A methionine, lying in a loop between a helix and a strand, marked the middle of the binding site on this target, a response regulator transcription factor from Vibrio. All structures and binding changes described here were computed predictions, not experimental observations.

Target sequence: MKQSQRLPSPQKTILLIGNNNVTLNHLLQSMTAGDFIKIVLVENMPPTQSQWCAADVVVAEEPLIQDLGYWLLLKSIPVLVLCHSTQSSVRVAYLDAGATDCLSIPFNKEELLARIRVLLRIHSPCLMELIEGNLLLNLVNQQVFLDKQLVPITMMEFYLLHYLLTHSDRVCHRKELLRQVWGIRRNITTRTVDTHINQLRKKLDLKQVYCVRGVGYRYQPCSD

Starting minibinder: SLLKELAKLFEKRGKKLPRPFPKELEKIIKKIEKEAKKNPDEKIKIIQELAREIKKEFKKHPLVLEIEASKQDDKLTIVLDIDIDDEEFVFPFQ

Co-folded model of the target and the binder:
């Protein structure tokens, strides 16, 4: 008996650069059951490095060629360029600069969404489990097992744990953890991060999560 | 009409989001949240209109709109986070 169930994708982050109201509207309207998406729309300013690096797909309306080259050197991410020109030379220039695909404005809604889905499949294959020492994280249903025993944790505790395990190469600042795990929220302080770390340590006996005073937290993987 | 009230509030403030967040904007947001509870399928339209009006009012300002959306069992949960000129505002729509 092999896996026949199509598992829902993990949360996808789509970065929209420029005047992308139509793309935003189409993405929201196209959501189906099991979809988890984060859409970041940036206008009249460049994206931050954090916003770029966290994206699974970028949709950019008429980016400058040099900007596109700069960002792709930072991290190679699938980019769909939306452009008003129908000239093939313009599309070739964007593709040569590293865009994954180009689509002329005006465009068909279903074609736009199909092209975005293609890029999402290429960049982010479905991961089902993450294993770290005696921890097993089920990424589909957001469950954590310690020594093969299910440990009840909250959704936010799961996201925090997953972030720490996937960024174990460095110290994660408290403000970074707050932004990346809880998103941009005004009523939550970095003390929320400390509280959730304490709960994770208690629930999972996590000795490998180290506090760097005044900075944040780091997960140190088990060597072997 | 709720979007008209939001646009009027932003216009009163001279196209710049004020500090602190004004009570009139809080009233508009509460109305939007109440309408979304009455008509859950209208949440997307409300967010689209809010985003359009914010972008219209702050056309040349640095703007980040962050939308986290989850659809489970036909329930749509949306958190809208707006950053205008480095002032951050979060609107949960449940």
């Amino acid at each position: 008996m092999k896996q026949s169930q199509r598992l829902p994708s993990p949360q996808k982050t789509i970065l929209l650069i420029g005047n992308n109201n139509v793309t935003l509207n189409h993405l929201l309207q196209s959501m189906t059951a099991g979809d988890f998406i984060k859409i970041v729309l940036v206008e009249n300013m460049p994206p931050t490095q954090s916003q770029w690096c966290a994206a699974d797909v970028v949709v950019a309306e008429e980016p400058l060629i040099q900007d596109l080259g700069y960002w792709l050197l930072l991290k190679s991410i699938p980019v769909l360029v939306l452009c008003h020109s129908t000239q093939s030379s313009v599309r070739v220039a964007y593709l040569d600069a590293g865009a994954t695909d180009c689509l002329s404005i005006p465009f068909n809604k279903e074609e736009l969404l199909a092209r975005i889905r293609v890029l999402l499949r290429i960049h982010s294959p479905c991961l089902m489990e993450l294993i770290e020492g005696n921890l097993l994280l089920n990424l589909v249903n957001q469950q954590v097992f310690l020594d093969k025993q299910l440990v009840p944790i909250t959704m936010m505790e799961f996201y925090l744990l997953h972030y720490l395990l996937t960024h174990s190469d460095r110290v994660c600042h408290r403000k970074e953890l707050l932004r990346q795990v809880w998103g941009i929220r005004r009523n939550i302080t970095t003390r929320t991060v400390d509280t959730h770390i304490n709960q994770l340590r208690k629930k999972l006996d996590l000795k490998q999560v180290y506090c760097v005073r005044g900075v944040g937290y780091r997960y140190q993987p088990c060597s072997d | 009409s709720l979007l008209k009230e939001l646009a009027k509030l932003f216009e009163k403030r001279g196209k710049k989001l004020p500090r602190p967040f004004p009570k009139e904007l809080e009233k508009i947001i509460k109305k939007i949240e109440k309408e979304a509870k009455k008509n859950p399928d209208e949440k997307i339209k409300i967010i689209q209109e809010l985003a359009r009006e914010i972008k219209k009012e702050f056309k040349k300002h640095p703007l980040v709109l962050e939308i986290e959306a989850s659809k489970q069992d036909d329930k749509l949960t949306i958190v809208l986070d707006i950053d205008i000129d480095d002032e951050e505002f979060v609107f949960p729509f449940q």

That methionine, target M31, met binder A69, K71 and L76. The binder's first strand paired through backbone hydrogen bonds with the target strand spanning G34 to L41, while its third helix lay against target N21, N25, L28 and Q29. This design was the initial running best, and every replacement was made in the binder.

## Variant 1: K55→S

Variant K55→S was predicted to be affinity-preserving. In the third helix, lysine had hydrogen-bonded to target N21 and formed a salt bridge with target E43. Serine hydrogen-bonded to both, which may have compensated for the lost charge pair. Lysine stayed.

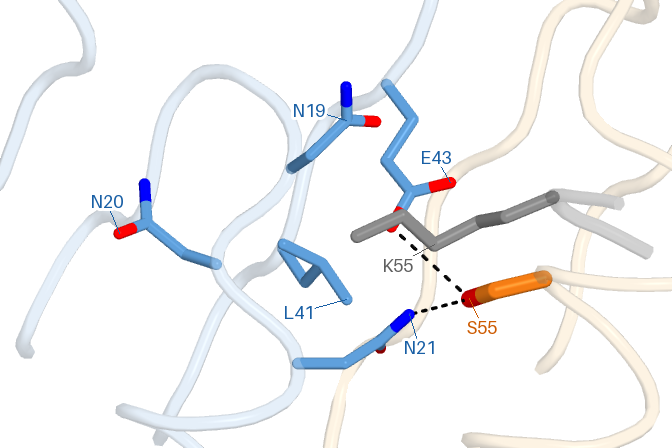
K55→S beside target N21 and E43, with the old side chain gray, the new one orange and target residues blue. Here and below, any dashes link polar atoms that lie close in one sampled model; the description keeps to bonds found in a majority of the models.

## Variant 2: K71→Q

The modeling suggested that K71→Q, versus the running best, loosened binding. This first-strand lysine had rested against target M31 and T32, its backbone bonded to target G34 and D35. Glutamine could in principle keep those bonds, but the variant could not be placed reliably, leaving the cause uncertain. It was dropped.

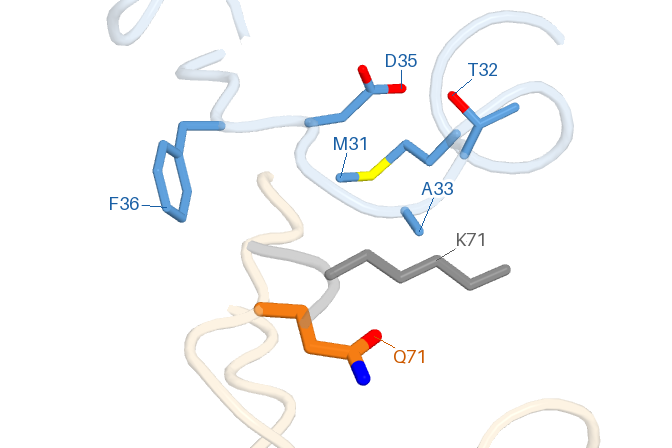
K71→Q laid onto the earlier pose, near target M31, T32 and D35.

## Variant 3: L76→Y

With L76→Y, the binder's predicted hold on the target was essentially unchanged. Although the binder shifted, tyrosine at this second-strand position touched target M31 as leucine had, suggesting that either side chain supplied enough nonpolar surface. Leucine was retained.

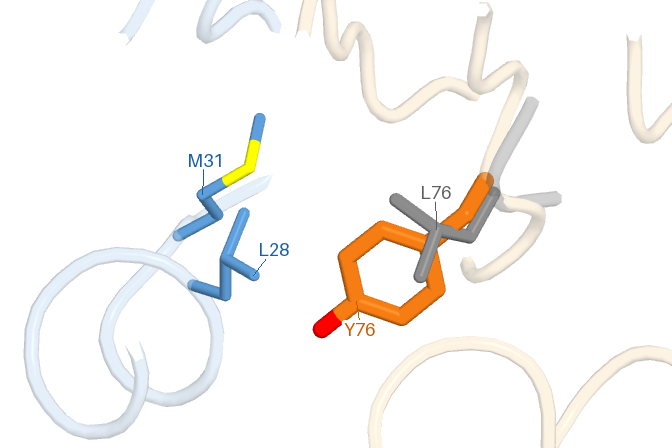
L76→Y near target L28 and M31, with the old binder laid onto the new pose.

## Variant 4: L63→Y

The sequence containing L63→Y was predicted to bind more loosely and was set aside. This first-strand leucine had shared a backbone hydrogen bond with target E43. No dependable arrangement emerged with tyrosine, so contacts could not explain the loss.

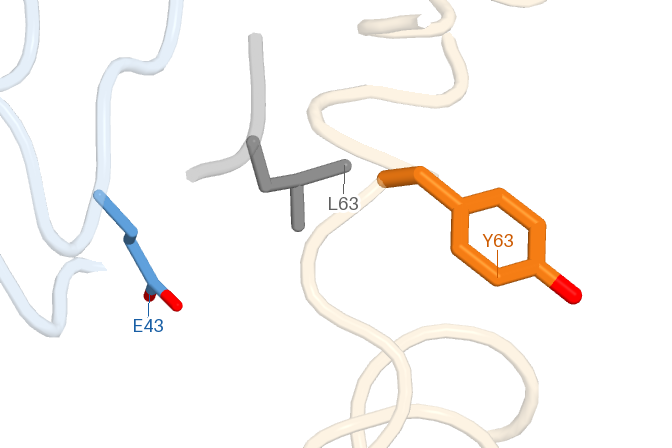
L63→Y laid onto the earlier pose, beside target E43.

## Variant 5: Q48→V

Q48→V yielded a far tighter predicted binder and became the running best. Glutamine in the third helix had lain against target N25. Valine kept that contact and added target L24, while binder L63 settled against target E43. A compact nonpolar side chain probably suited the target leucine better than a flexible amide, which is costly to remove from water.

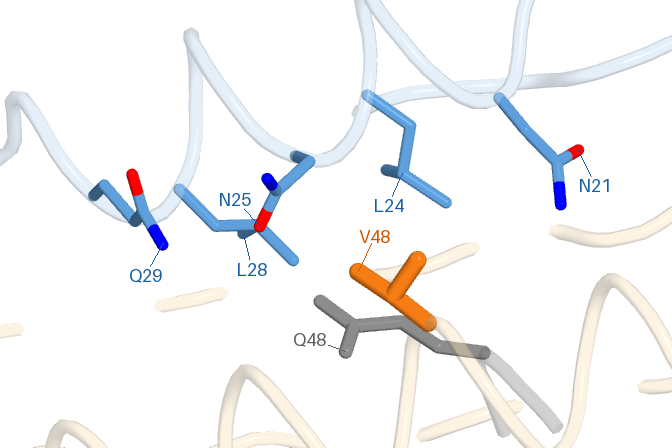
Q48→V among target N21, L24, N25 and L28.

## Variant 6: I44→L

With I44→L, predicted binding weakened. Isoleucine, a helical turn from binder V48, had touched target L28 and Q29. Leucine reached only L28, and binder L76 lost target M31. Since these side chains are isomers, the position of the branch probably mattered. Isoleucine stayed.

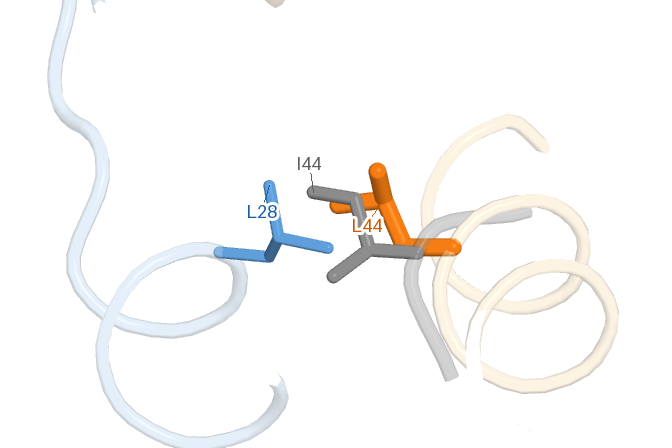
I44→L beside target L28, with the old binder laid onto the new pose.

## Variant 7: H61→L and E88→Q

The variant combining H61→L and E88→Q was computed to be affinity-preserving. Binder loop position 61 kept its backbone hydrogen bond to target N44. In the third strand, previously unengaged position 88 now grazed target I184, and binder E87 gained a salt bridge with target R186. These additions brought no evident net benefit, and neither replacement was kept.

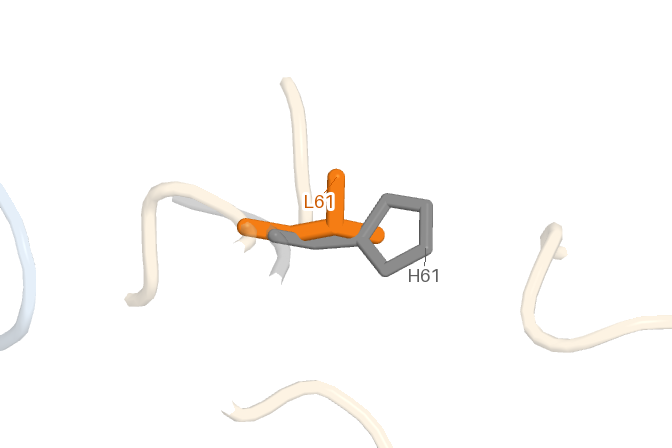
H61→L, with the old binder laid onto the new pose and no target residue close enough to draw.

## Variant 8: A69→M

The modeled complex suggested that A69→M loosened binding. Methionine preserved this first-strand alanine's contact with target M31 and backbone bond to target I37, and also reached target L28. However, binder K71 and L76 lost M31, and binder V48 lost target L24. The longer side chain apparently displaced its neighbors, and it was not adopted.

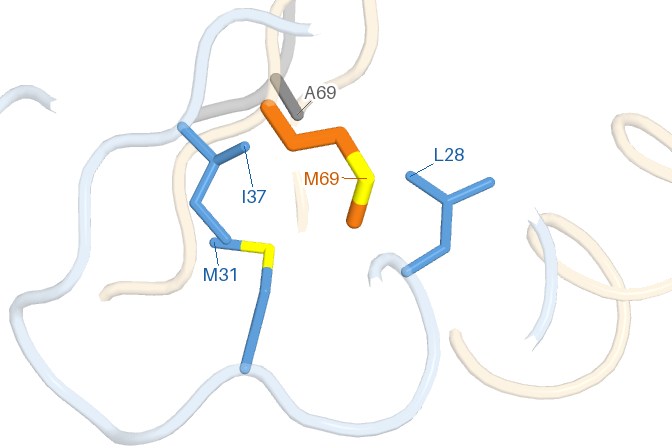
A69→M near target L28, M31 and I37, with the old binder laid onto the new pose.

## Variant 9: A69→Q

With A69→Q, the binder's predicted hold loosened. The backbone bond to target I37 survived, but position 69 lost target M31. The binder shifted, gaining some packing through its V48 and I67 while its S70 left target F36 and its I44 left target Q29. With both polar and nonpolar enlargements disfavored, space seemed limiting. Alanine remained.

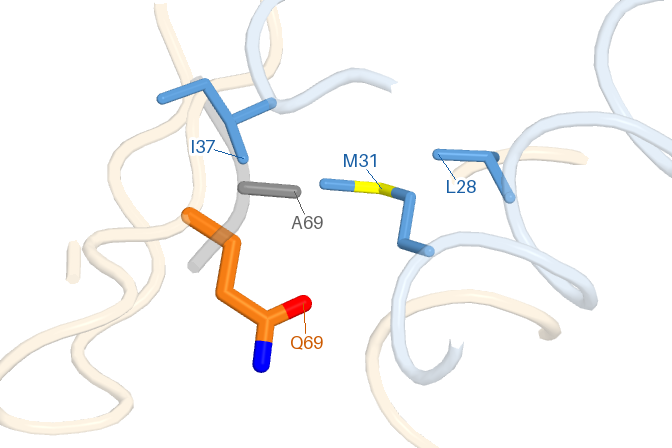
A69→Q beside target L28, M31 and I37.

## Variant 10: I44→V and I84→P

The sequence containing I44→V and I84→P was predicted to bind far more loosely and was discarded. Valine shortened a side chain that had met target L28 and Q29. Binder I84 had no steady target contact, but proline lacks a backbone hydrogen-bond donor and may have disrupted the second strand. The complex was too uncertain to interpret, and neither replacement could be blamed alone.

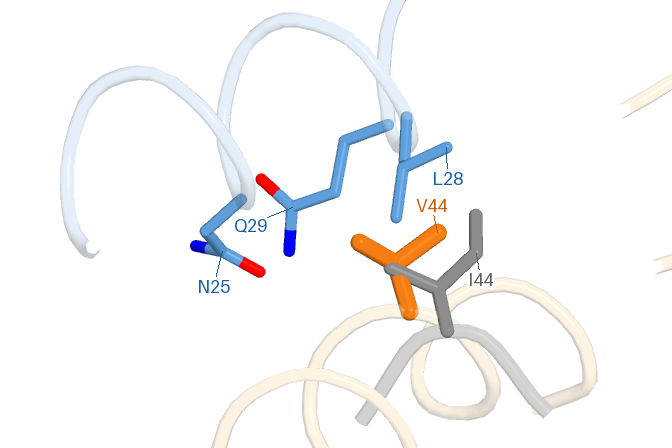
I44→V near target N25, L28 and Q29.

## Variant 11: V48→Y

V48→Y, applied to the running best, yielded a looser predicted binder. Tyrosine kept target L24 but exchanged target N25 for N21, as the binder moved and its L63 stopped packing against target E43. The ring was probably too bulky for the space between the helices. Valine was retained.

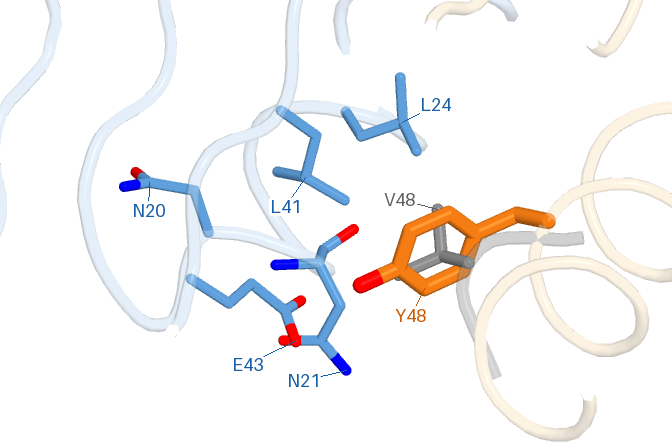
V48→Y near target N21, L24 and E43, with the old binder laid onto the new pose.

## Variant 12: R13→F

With R13→F, predicted binding held steady. Neither side chain at this first-helix position consistently touched the target, which plausibly explained why so large a chemical change mattered so little. Arginine stayed.

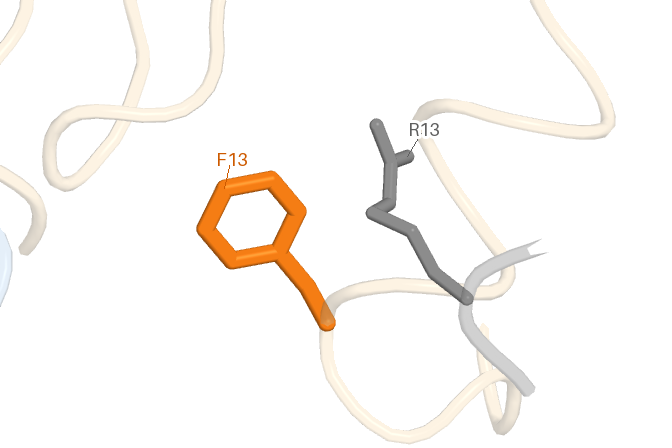
R13→F, with the old binder laid onto the new pose and no target residue near enough to show.

## Variant 13: S70→L

Variant S70→L was predicted to be affinity-enhancing and became the running best, with V48 carried along. Serine in the first strand had touched target F36, whereas leucine reached both F36 and target P8, probably covering their nonpolar rings better. Binder K71 gained target A33, and binder K55 hydrogen-bonded to target N20. Meanwhile, binder H61 and L63 lost their bonds to target N44 and E43, suggesting that those were dispensable.

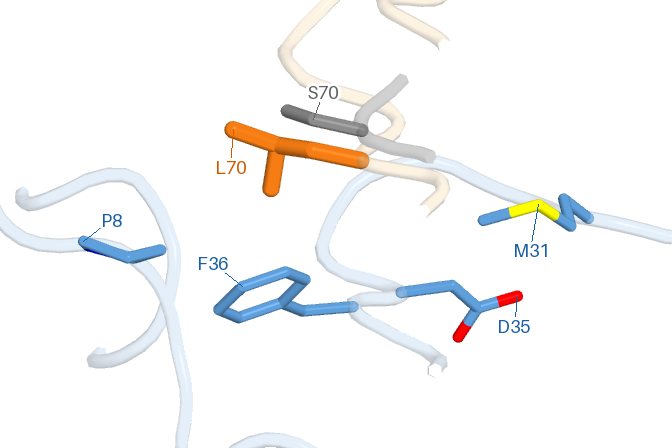
S70→L near target P8 and F36, with the old binder laid onto the new pose.

## Variant 14: L76→E

The modeled complex suggested that L76→E loosened binding. Glutamate gave up leucine's contact with target M31. The binder shifted, gaining loop contacts with target N44 and M45 but drawing its V48 away from target L24. Given that tyrosine had been tolerated, charge beside the nonpolar methionine seemed the likely problem. Leucine stayed.

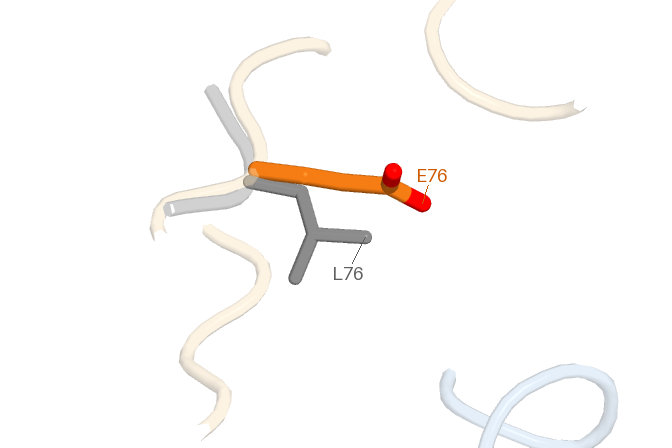
L76→E, with the old binder laid onto the new pose and no target residue within drawing range.

## Variant 15: K75→Y

With K75→Y, the binder's predicted hold loosened greatly. Neither residue at this second-strand position steadily touched the target. The binder moved, its R52 losing target N21 and its K55 losing target N20, while its E68 gained a salt bridge with target R185. The contacts did not explain why it moved. Lysine was kept.

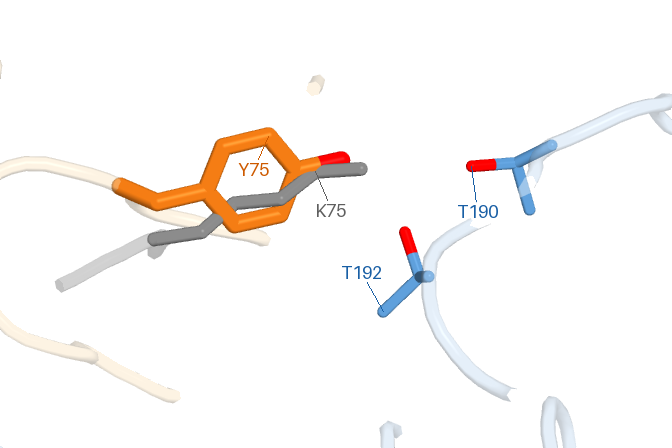
K75→Y near target T190 and T192, with the old binder laid onto the new pose.

## Variant 16: Q72→G

The sequence containing Q72→G was predicted to bind far more loosely and was dropped. Glutamine had made no lasting target contact, and the variant gave no trustworthy complex. Glycine's flexibility might have frayed the first strand beside binder K71, whose backbone had paired with the target.

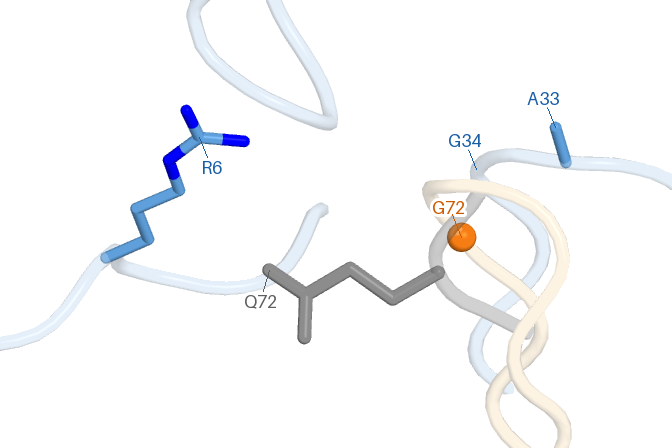
Q72→G laid onto the earlier pose, near target R6, A33 and G34.

## Variant 17: K55→S

K55→S, now applied alongside V48 and L70, yielded a binder predicted to be about equivalent to the running best. Lysine's hydrogen bonds to target N20 and N21 and salt bridge with target E43 gave way to a hydrogen bond with E43. The shifted binder regained contacts with target E43, N44 and M45 through its residues 61 to 63, perhaps balancing the loss. Lysine remained.

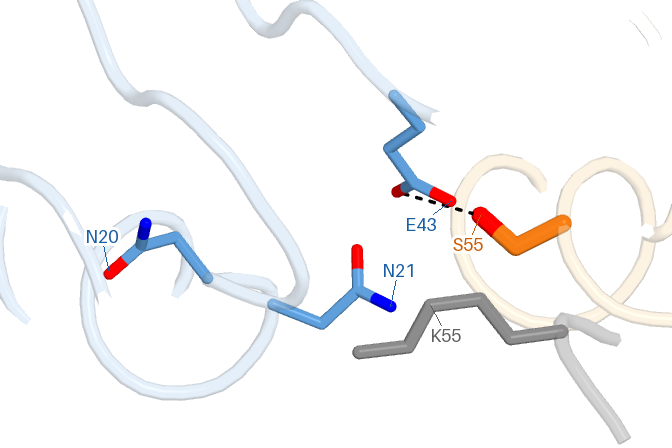
K55→S beside target N20, N21 and E43.

## Variant 18: V64→T and E68→W

With V64→T and E68→W, both in the first strand, predicted binding improved, and the pair was kept. Valine had only brushed target Q51, whereas threonine, similar in shape but bearing a hydroxyl, hydrogen-bonded to it. Glutamate had lain against target K38, while tryptophan spread across target L7, F36 and K38.

The binder shifted, bringing its first-helix L6 and L9 against target F36 and P8, respectively, although its E66 lost the salt bridge with target K38. Broader nonpolar burial and the new hydrogen bond could each have helped, but neither replacement was tested alone.

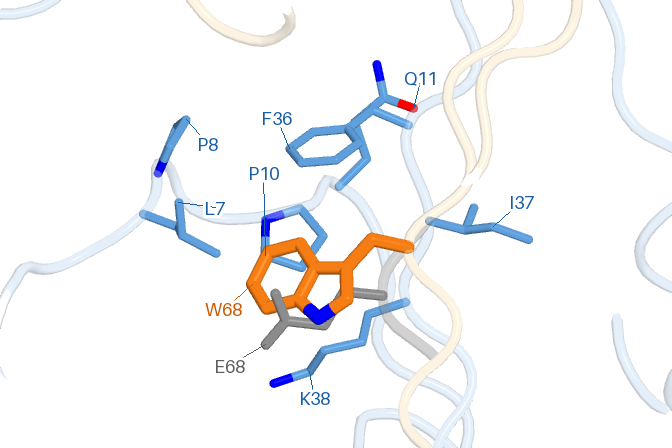
E68→W among target L7, P8, F36 and K38.

## The resulting design

The overall best design carried Q48→V, V64→T, E68→W and S70→L. It was predicted to bind far better than the start, and its interface was modeled with confidence.

Final sequence: SLLKELAKLFEKRGKKLPRPFPKELEKIIKKIEKEAKKNPDEKIKIIVELAREIKKEFKKHPLTLEIWALKQDDKLTIVLDIDIDDEEFVFPFQ

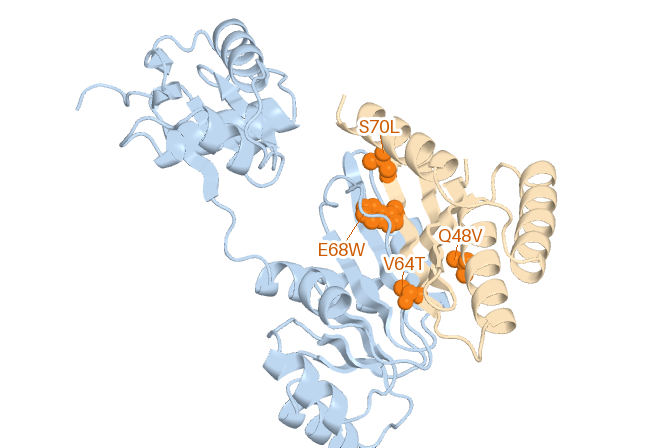
The whole final complex, with the target pale blue, the binder pale orange and side chains differing from the start as orange spheres.

## What the predictions favored

The predictions favored a binder strand paired with the target's through the backbones of binder L65, I67, A69 and K71, with closely fitted side chains around it. Near target M31, they preferred small alanine at binder position 69, lysine over glutamine at 71, and leucine or tyrosine over glutamate at 76. Against the target helix, they preferred the beta-branched binder residues I44 and V48.

The patch around target F36 accepted larger nonpolar groups: leucine at binder position 70 and tryptophan at 68, the latter supported only together with hydrogen-bonding threonine at 64. Facing target E43, either lysine or serine served at binder position 55.

The predictions argued against extra bulk at binder positions 48 and 69, leucine at 44 and tyrosine at 63. They also favored caution at strand positions without direct contacts, where glycine at 72, tyrosine at 75 and the pair that included proline at 84 brought large predicted losses.